# Nanobody mutations at the active-site surface of thioredoxin

A tryptophan immediately ahead of the redox-active cysteine pair is the landmark of this site on thioredoxin from Pseudomonadota. A nanobody (VHH) was varied against the surrounding, loop-rich surface. All structures and outcomes here came from computation, and no affinity was measured.

Target sequence: MSEHIVNVTDASFEQDVLKADGPVLVDYWAEWCGPCKMIAPVLDEVARDYQGKLKVCKLNIDENQDTPPKYGVRGIPTLMLFKDGNVEATKVGALSKSQLAAFLDANI

Starting nanobody: EVQLVESGGGLVQTGDSLRLSCAASGSISVGGAVAWFRQAPGKQRELVARVRSNGNTEYADFAKVRFTISRDTAKQTVYLQMSSLRPEDTAVYYCAVDDIVAAYWGQGTQVTVSS

Computed backbone of the complex, before any changes:
């Protein structure tokens, strides 16, 4: 359990993501997804590095099957940036830390 | 854009056989891990079958005898051969591919088995 990452659910998504104060990065993942596991430590580092600038959330798509279709998620990992309840940017696939930082810096 | 397209679904009768196909396009490779999932109305998505990159297969209990997953990397296609179909096999069937960078799935193909 990462101290800087929030696990969200279909039930909590509106409050934790859509109504959050400030930008929110959502990682859609599943246990069977090898690339998802590869980026988990990258997300931990980013959550630490961007404290105060970004809220980092994870949503397990097997346990939460209502939200991913609403946002057109058909590939994981998907990193989706929300601002003021709206999708600002989306990236599909595992990223290095420098790639993820570049994605965030371009869109925060 | 659409990178995986499932096909081969339809309306069939109990006891029939059906072969589902999944065409991968673009940069997606079917040489890694591939799987079929299904989702029946009002139910959660469940694994049907998986082929790992080393060729090992896994089947859900309901599929072990009746279904066969396979792939043709030259054609970039994944198959699910289904036999002895039953009404409880009625679902949308999804193909999933893990290409090391990401795992993807398509829009699904409907299979309906009438009694």
């Amino acid at each position: 359990m990462s101290e800087h990452i929030v696990n969200v659910t279909d039930a909590s998504f509106e409050q934790d993501v859509l109504k959050a104060d400030g930008p929110v990065l959502v990682d859609y993942w599943a246990e069977w997804c090898g690339p998802c596991k590869m980026i988990a430590p990258v997300l931990d580092e980013v959550a630490r590095d961007y404290q105060g600038k970004l809220k980092v959330c994870k949503l397990n798509i097997d346990e939460n099957q209502d939200t991913p279709p609403k946002y057109g998620v058909r590939g994981i990992p998907t990193l989706m940036l929300f601002k003021d309840g709206n999708v600002e940017a989306t990236k599909v696939g595992a990223l290095s830390k420098s790639q993820l930082a570049a994605f965030l810096d371009a869109n925060i | 854009e659409v990178q995986l397209v499932e096909s081969g679904g339809g309306l069939v009768q109990t006891g029939d056989s059906l072969r589902l196909s999944c065409a991968a396009s673009g940069s997606i490779s079917v040489g890694g891990a591939v799987a079929w999932f299904r989702q029946a109305p009002g139910k959660q998505r469940e694994l049907v079958a998986r082929v790992r990159s080393n060729g090992n297969t896994e089947y859900a209990d309901f599929a072990k005898v009746r279904f066969t997953i396979s792939r043709d990397t030259a054609k970039q296609t994944v198959y699910l051969q289904m036999s002895s179909l039953r009404p409880e096999d009625t679902a949308v069937y999804y193909c999933a591919v893990d290409d090391i960078v990401a795992a993807y799935w398509g829009q699904g193909t409907q299979v309906t088995v009438s009694s």

Numbering is sequential along each chain rather than by an antibody scheme. Initially, nanobody F37, A103 and W105 packed on that tryptophan, target W32. Backbone hydrogen bonds paired nanobody V101, A103 and W105 with target A94, I76 and R74, respectively, and nanobody R45 formed a salt bridge with target D62. All mutations were in the nanobody, and each variant was built on and compared with the baseline, the best design up to that point.

## D98Y/A102G/Y104V

In CDR3, D98 hydrogen-bonded to the target G34 backbone and packed on P35, A102 grazed target P35, I76, P77, V92 and G93, and Y104 rested on target V92. The variant was predicted to bind more weakly. It could not be placed confidently, so the cause remained unresolved.

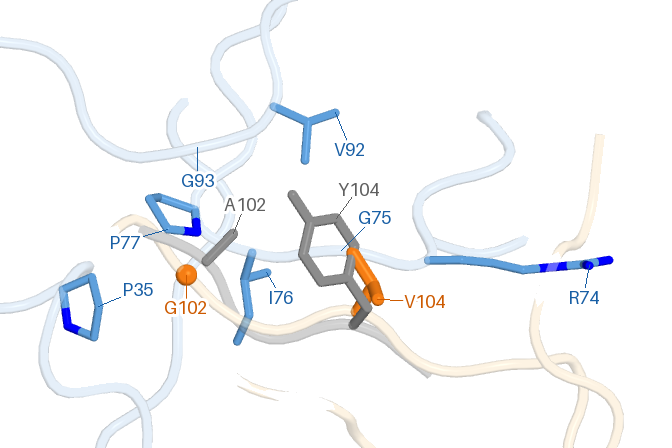
A102G and Y104V near target P35, I76 and V92, with old side chains gray, new ones orange and target residues blue. In every panel, a dashed line is a polar contact in that particular model; only those that persist from model to model count as bonds in the text.

## D98Y/I100F/Y104Q

Alongside D98, at target G34 and P35, and Y104, at target V92, this variant changed CDR3 residue I100, which brushed target P35 and M38. The predicted effect was strongly negative. No reliable pose emerged, although two new aromatic rings might have crowded target P35.

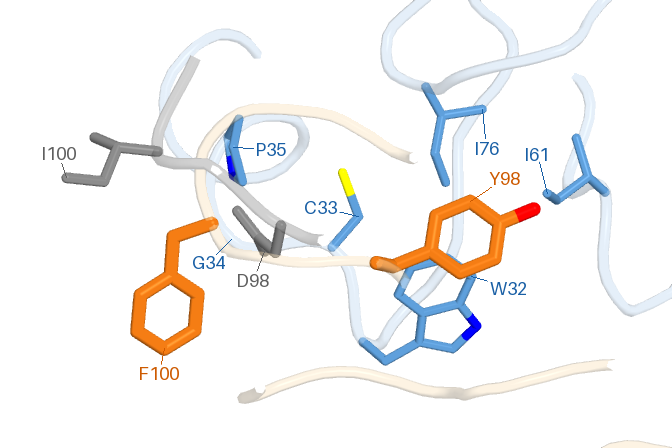
D98Y and I100F near target W32, G34 and P35.

## I100S/Y104D

Polar residues replaced I100, lightly touching target P35 and M38, and Y104, packed on target V92. This was expected to be a much weaker binder. Its pose was uncertain, and losing two hydrophobic side chains together was one possible cause.

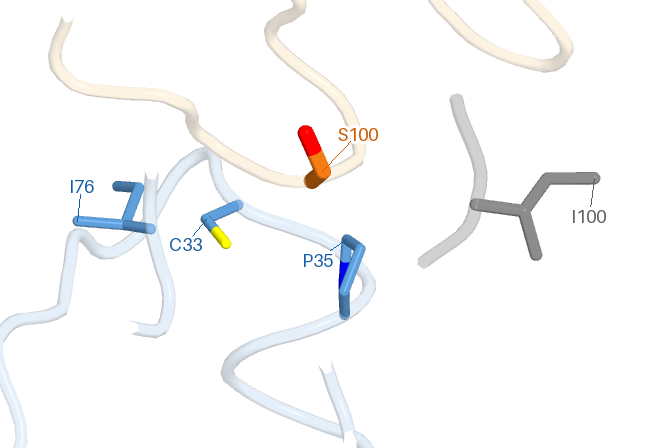
I100S near target C33, P35 and I76, with the variant laid onto the earlier design's pose.

## R50A

R50, in CDR2, made only glancing contact with target W32. The mutation was computed to be favorable and entered the baseline. A50 had no persistent target contact, while nanobody R45 gained packing on target Q65. Removing a long, charged side chain may have let the nanobody settle around the tryptophan.

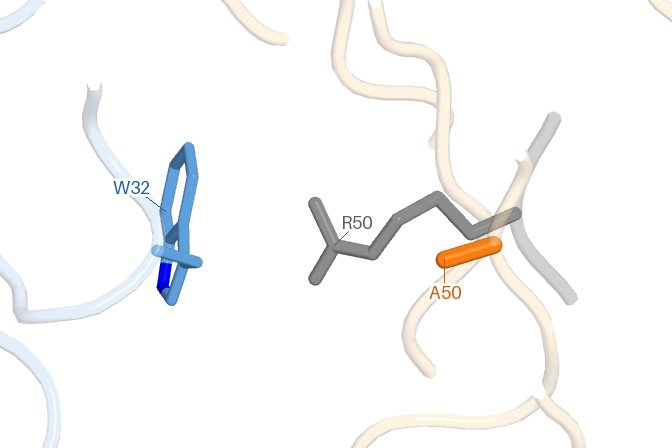
R50A beside target W32.

## D98S/V101I/A103P

D98 engaged target G34 and P35, while V101 and A103 packed on target G93 and W32 and made backbone bonds to A94 and I76. The variant was predicted to bind far worse. No dependable pose was found. Proline lacks an amide hydrogen and could have disrupted the pairing with target I76, but it was not tested alone.

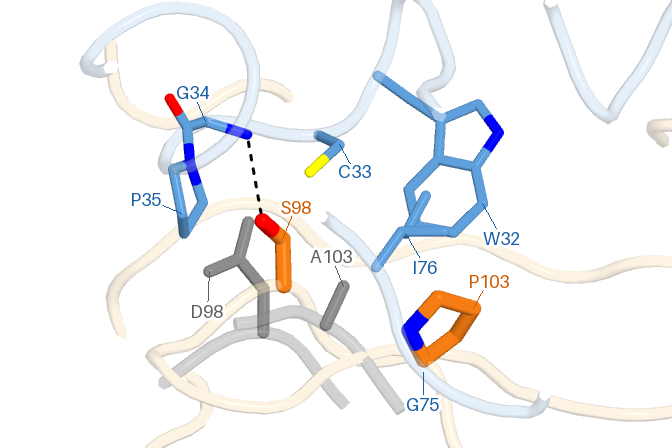
A103P and D98S near target W32, G34, P35 and I76.

## A102V

A102 lay in light contact with target P35, I76, P77, V92 and G93. The predicted effect was negative. Valine packed on target G75 and V92, but nanobody W105 lost its backbone bond to target R74, and R45 lost its hydrogen bond to target I61 and its packing on Q65. The branched side chain probably shifted the interface.

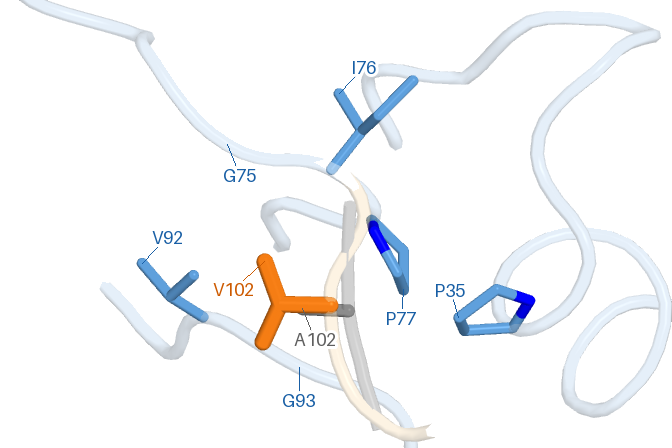
A102V among target G75, I76, P77 and V92.

## I100V

I100 only skimmed target P35 and M38. Predicted binding was essentially unchanged, and the baseline was retained. Valine made the same faint contacts, suggesting that the extra carbon contributed little.

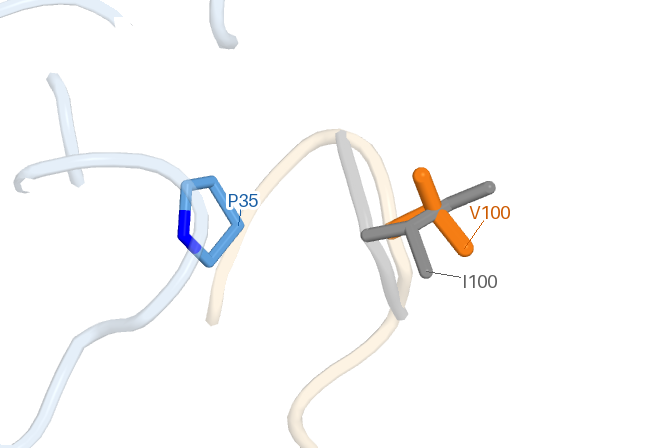
I100V beside target P35.

## A50R/R52K/N56A

None of these CDR2 residues had a lasting target contact. The variant was expected to be a weaker binder. The replacements had none either, so contacts offered no explanation, although the result agreed with the earlier preference for alanine at position 50.

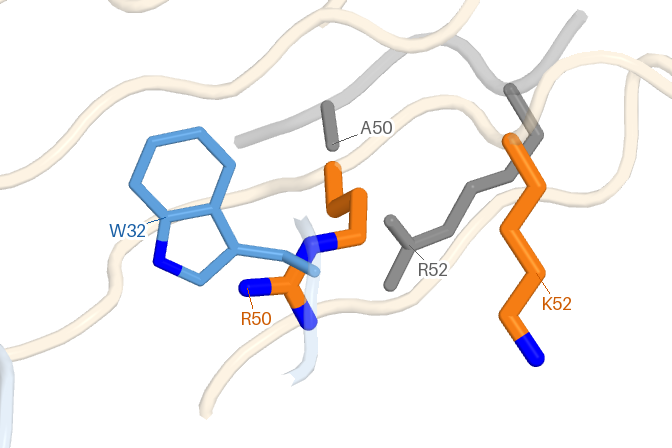
A50R and R52K near target W32.

## R52Y/D98L/V101W

R52 had no regular target contact, D98 engaged target G34 and P35, and V101 packed on target G93 while pairing with A94. The predicted effect was neutral, and the mutations were not kept. L98 packed on target W32 and W101 preserved the backbone bond, but nanobody R45 lost its contacts with target I61, D62 and Q65. Gains and losses may have cancelled.

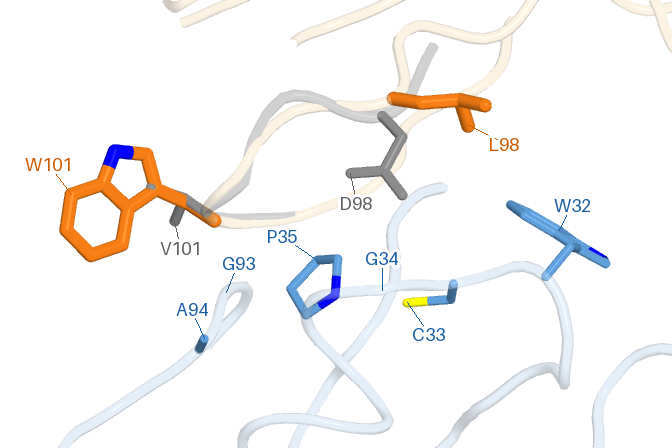
V101W and D98L near target W32, P35, G93 and A94.

## I100D/Y104I

I100 grazed target P35 and M38, and in this baseline Y104 packed on target G75. The variant was predicted to bind about as well and was not adopted. Both replacements reproduced those contacts, suggesting that position 100 tolerated a charge and position 104 needed no ring.

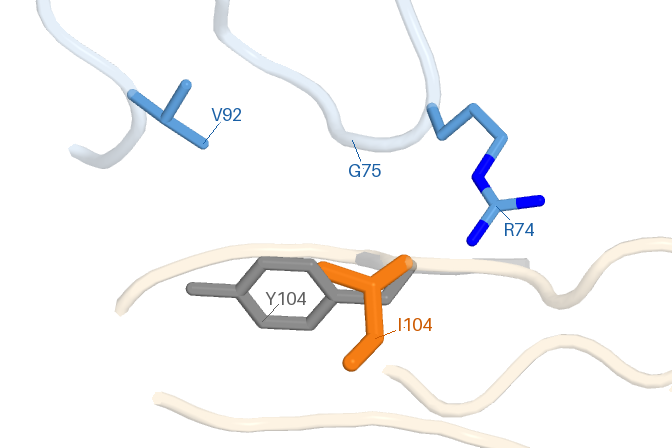
Y104I near target R74, G75 and V92.

## R52Q/I100V

R52 lacked a stable target contact, and I100 brushed target P35 and M38. No appreciable change in binding was predicted, so the baseline stood. Q52 was equally unengaged and V100 kept the light contacts, consistent with both positions being peripheral.

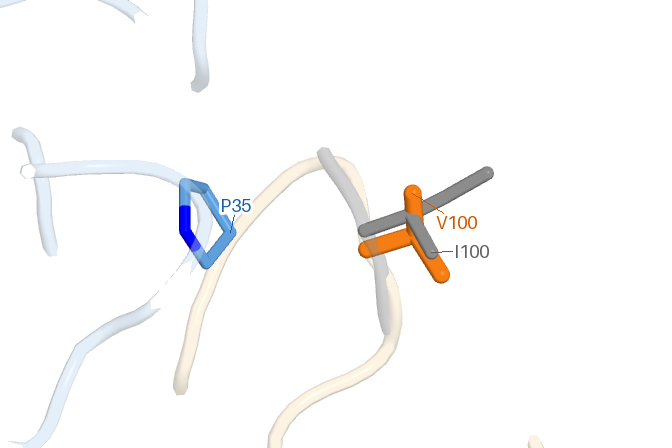
I100V next to target P35.

## A102F

The A102 methyl group lightly touched target P35, I76, P77, V92 and G93. The mutation was computed to be highly unfavorable. No confident pose was obtained. Together with A102V, this suggested too little room for a larger side chain.

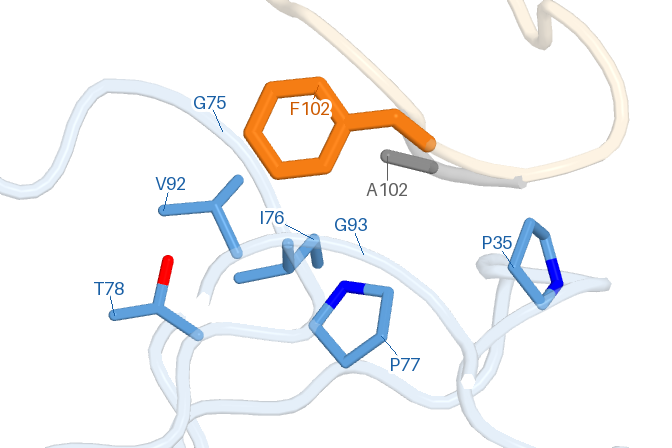
A102F among target P35, I76, P77, V92 and G93.

## A96Y

A96, at the start of CDR3, packed on target W32. The variant was predicted to bind much more weakly. It could not be positioned reliably, perhaps because tyrosine filled space that the tryptophan needed.

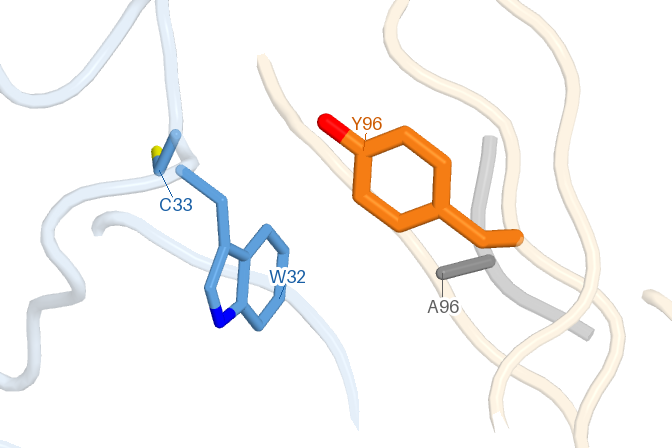
A96Y near target W32 and C33.

## A103V/Y104R

A103 packed on target W32 and paired with the I76 backbone, while Y104 lay on target G75. The variant was predicted to bind more tightly and became the baseline. V103 added packing on target C33 and R104 stayed on G75, although nanobody F37 lost its packing on target W32 and D98 its hold on G34 and P35. Valine may have filled the nonpolar space better, but neither mutation was isolated.

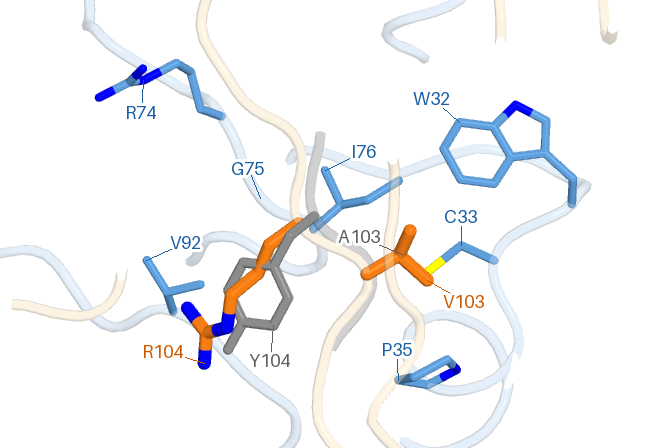
A103V and Y104R near target W32, C33, G75 and I76.

## D98Q/D99T/I100P

D98 now barely reached target P35, D99 had no consistent contact, and I100 skimmed target P35 and M38. This was expected to be a much stronger binder, and all three mutations were carried forward.

Q98 packed on target W32 and P35 and restored the G34 backbone bond, while T99 and P100 grazed P35. Nanobody A33, A35 and F37 gained packing on target W32. Nanobody Q39 lost its hydrogen bond to target Q65, and V101 and R104 their packing on target G93 and G75. Glutamine's reach and hydrogen-bond donor, a stiffer loop and the removal of two negative charges could all have contributed.

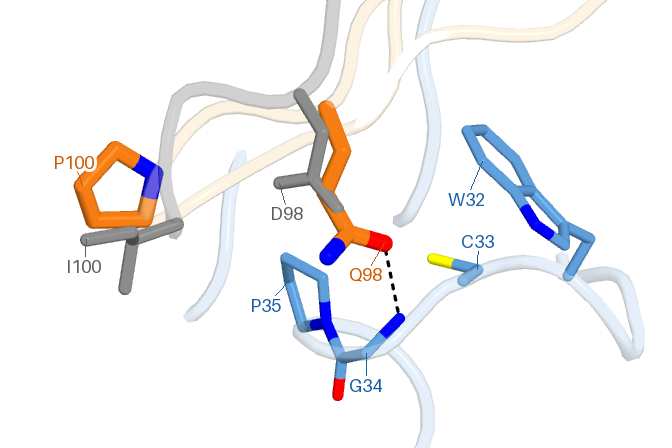
D98Q and I100P near target W32, G34 and P35.

## V34L/V103I

V34, in CDR1, brushed target W32, and V103 packed on target W32 and C33 while pairing with I76. The predicted effect was strongly negative, and both mutations were discarded. I103 kept those contacts, but L34 had none that persisted. Nanobody Q44 moved from target E63 to D62, Q39 lost packing on target Q65, and R45 lost its backbone bond to target D62. Added bulk near the tryptophan may have displaced the framework.

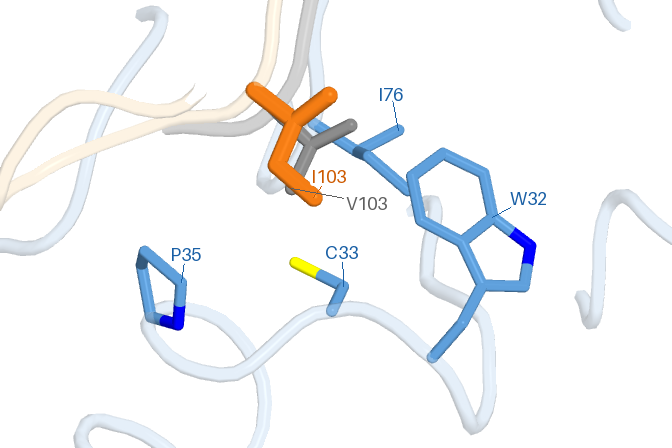
V103I near target W32, C33 and I76.

## Final design and site preferences

The best design carried R50A/D98Q/D99T/I100P/A103V/Y104R. It had a confidently modelled interface and was predicted to bind far better than the starting nanobody.

Final sequence: EVQLVESGGGLVQTGDSLRLSCAASGSISVGGAVAWFRQAPGKQRELVAAVRSNGNTEYADFAKVRFTISRDTAKQTVYLQMSSLRPEDTAVYYCAVQTPVAVRWGQGTQVTVSS

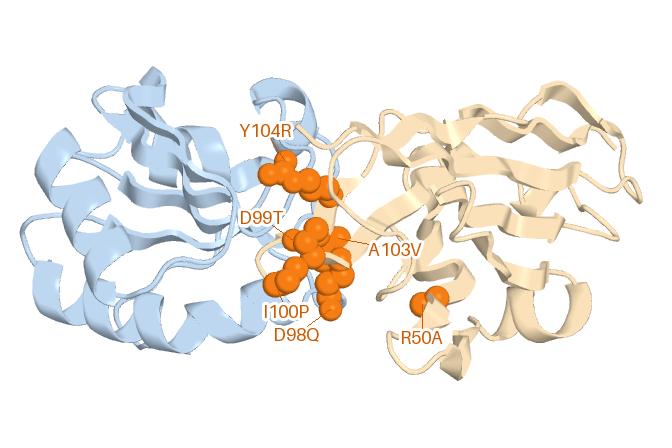
The final complex, with the target pale blue, the nanobody pale orange and side chains differing from the start as orange spheres.

The predictions favored enclosing target W32 with mostly compact, nonpolar residues: nanobody A33, A35, A50 and V103, together with F37 and Q98, which also bonded to the target G34 backbone. Backbone bonds from nanobody positions 101, 103 and 105 to target A94, I76 and R74 carried the adjoining interface. The large ring of nanobody W105 covered target I61 and V73 to I76, and the positive R45 paired with target D62.

Nanobody positions 52, 100 and 104 tolerated varied side chains in some combinations. The predictions disfavored enlarging A96 or A102 and placing arginine at position 50. Combinations containing D98Y or A103P, and the pairs I100S/Y104D and V34L/V103I, were also computed to be unfavorable.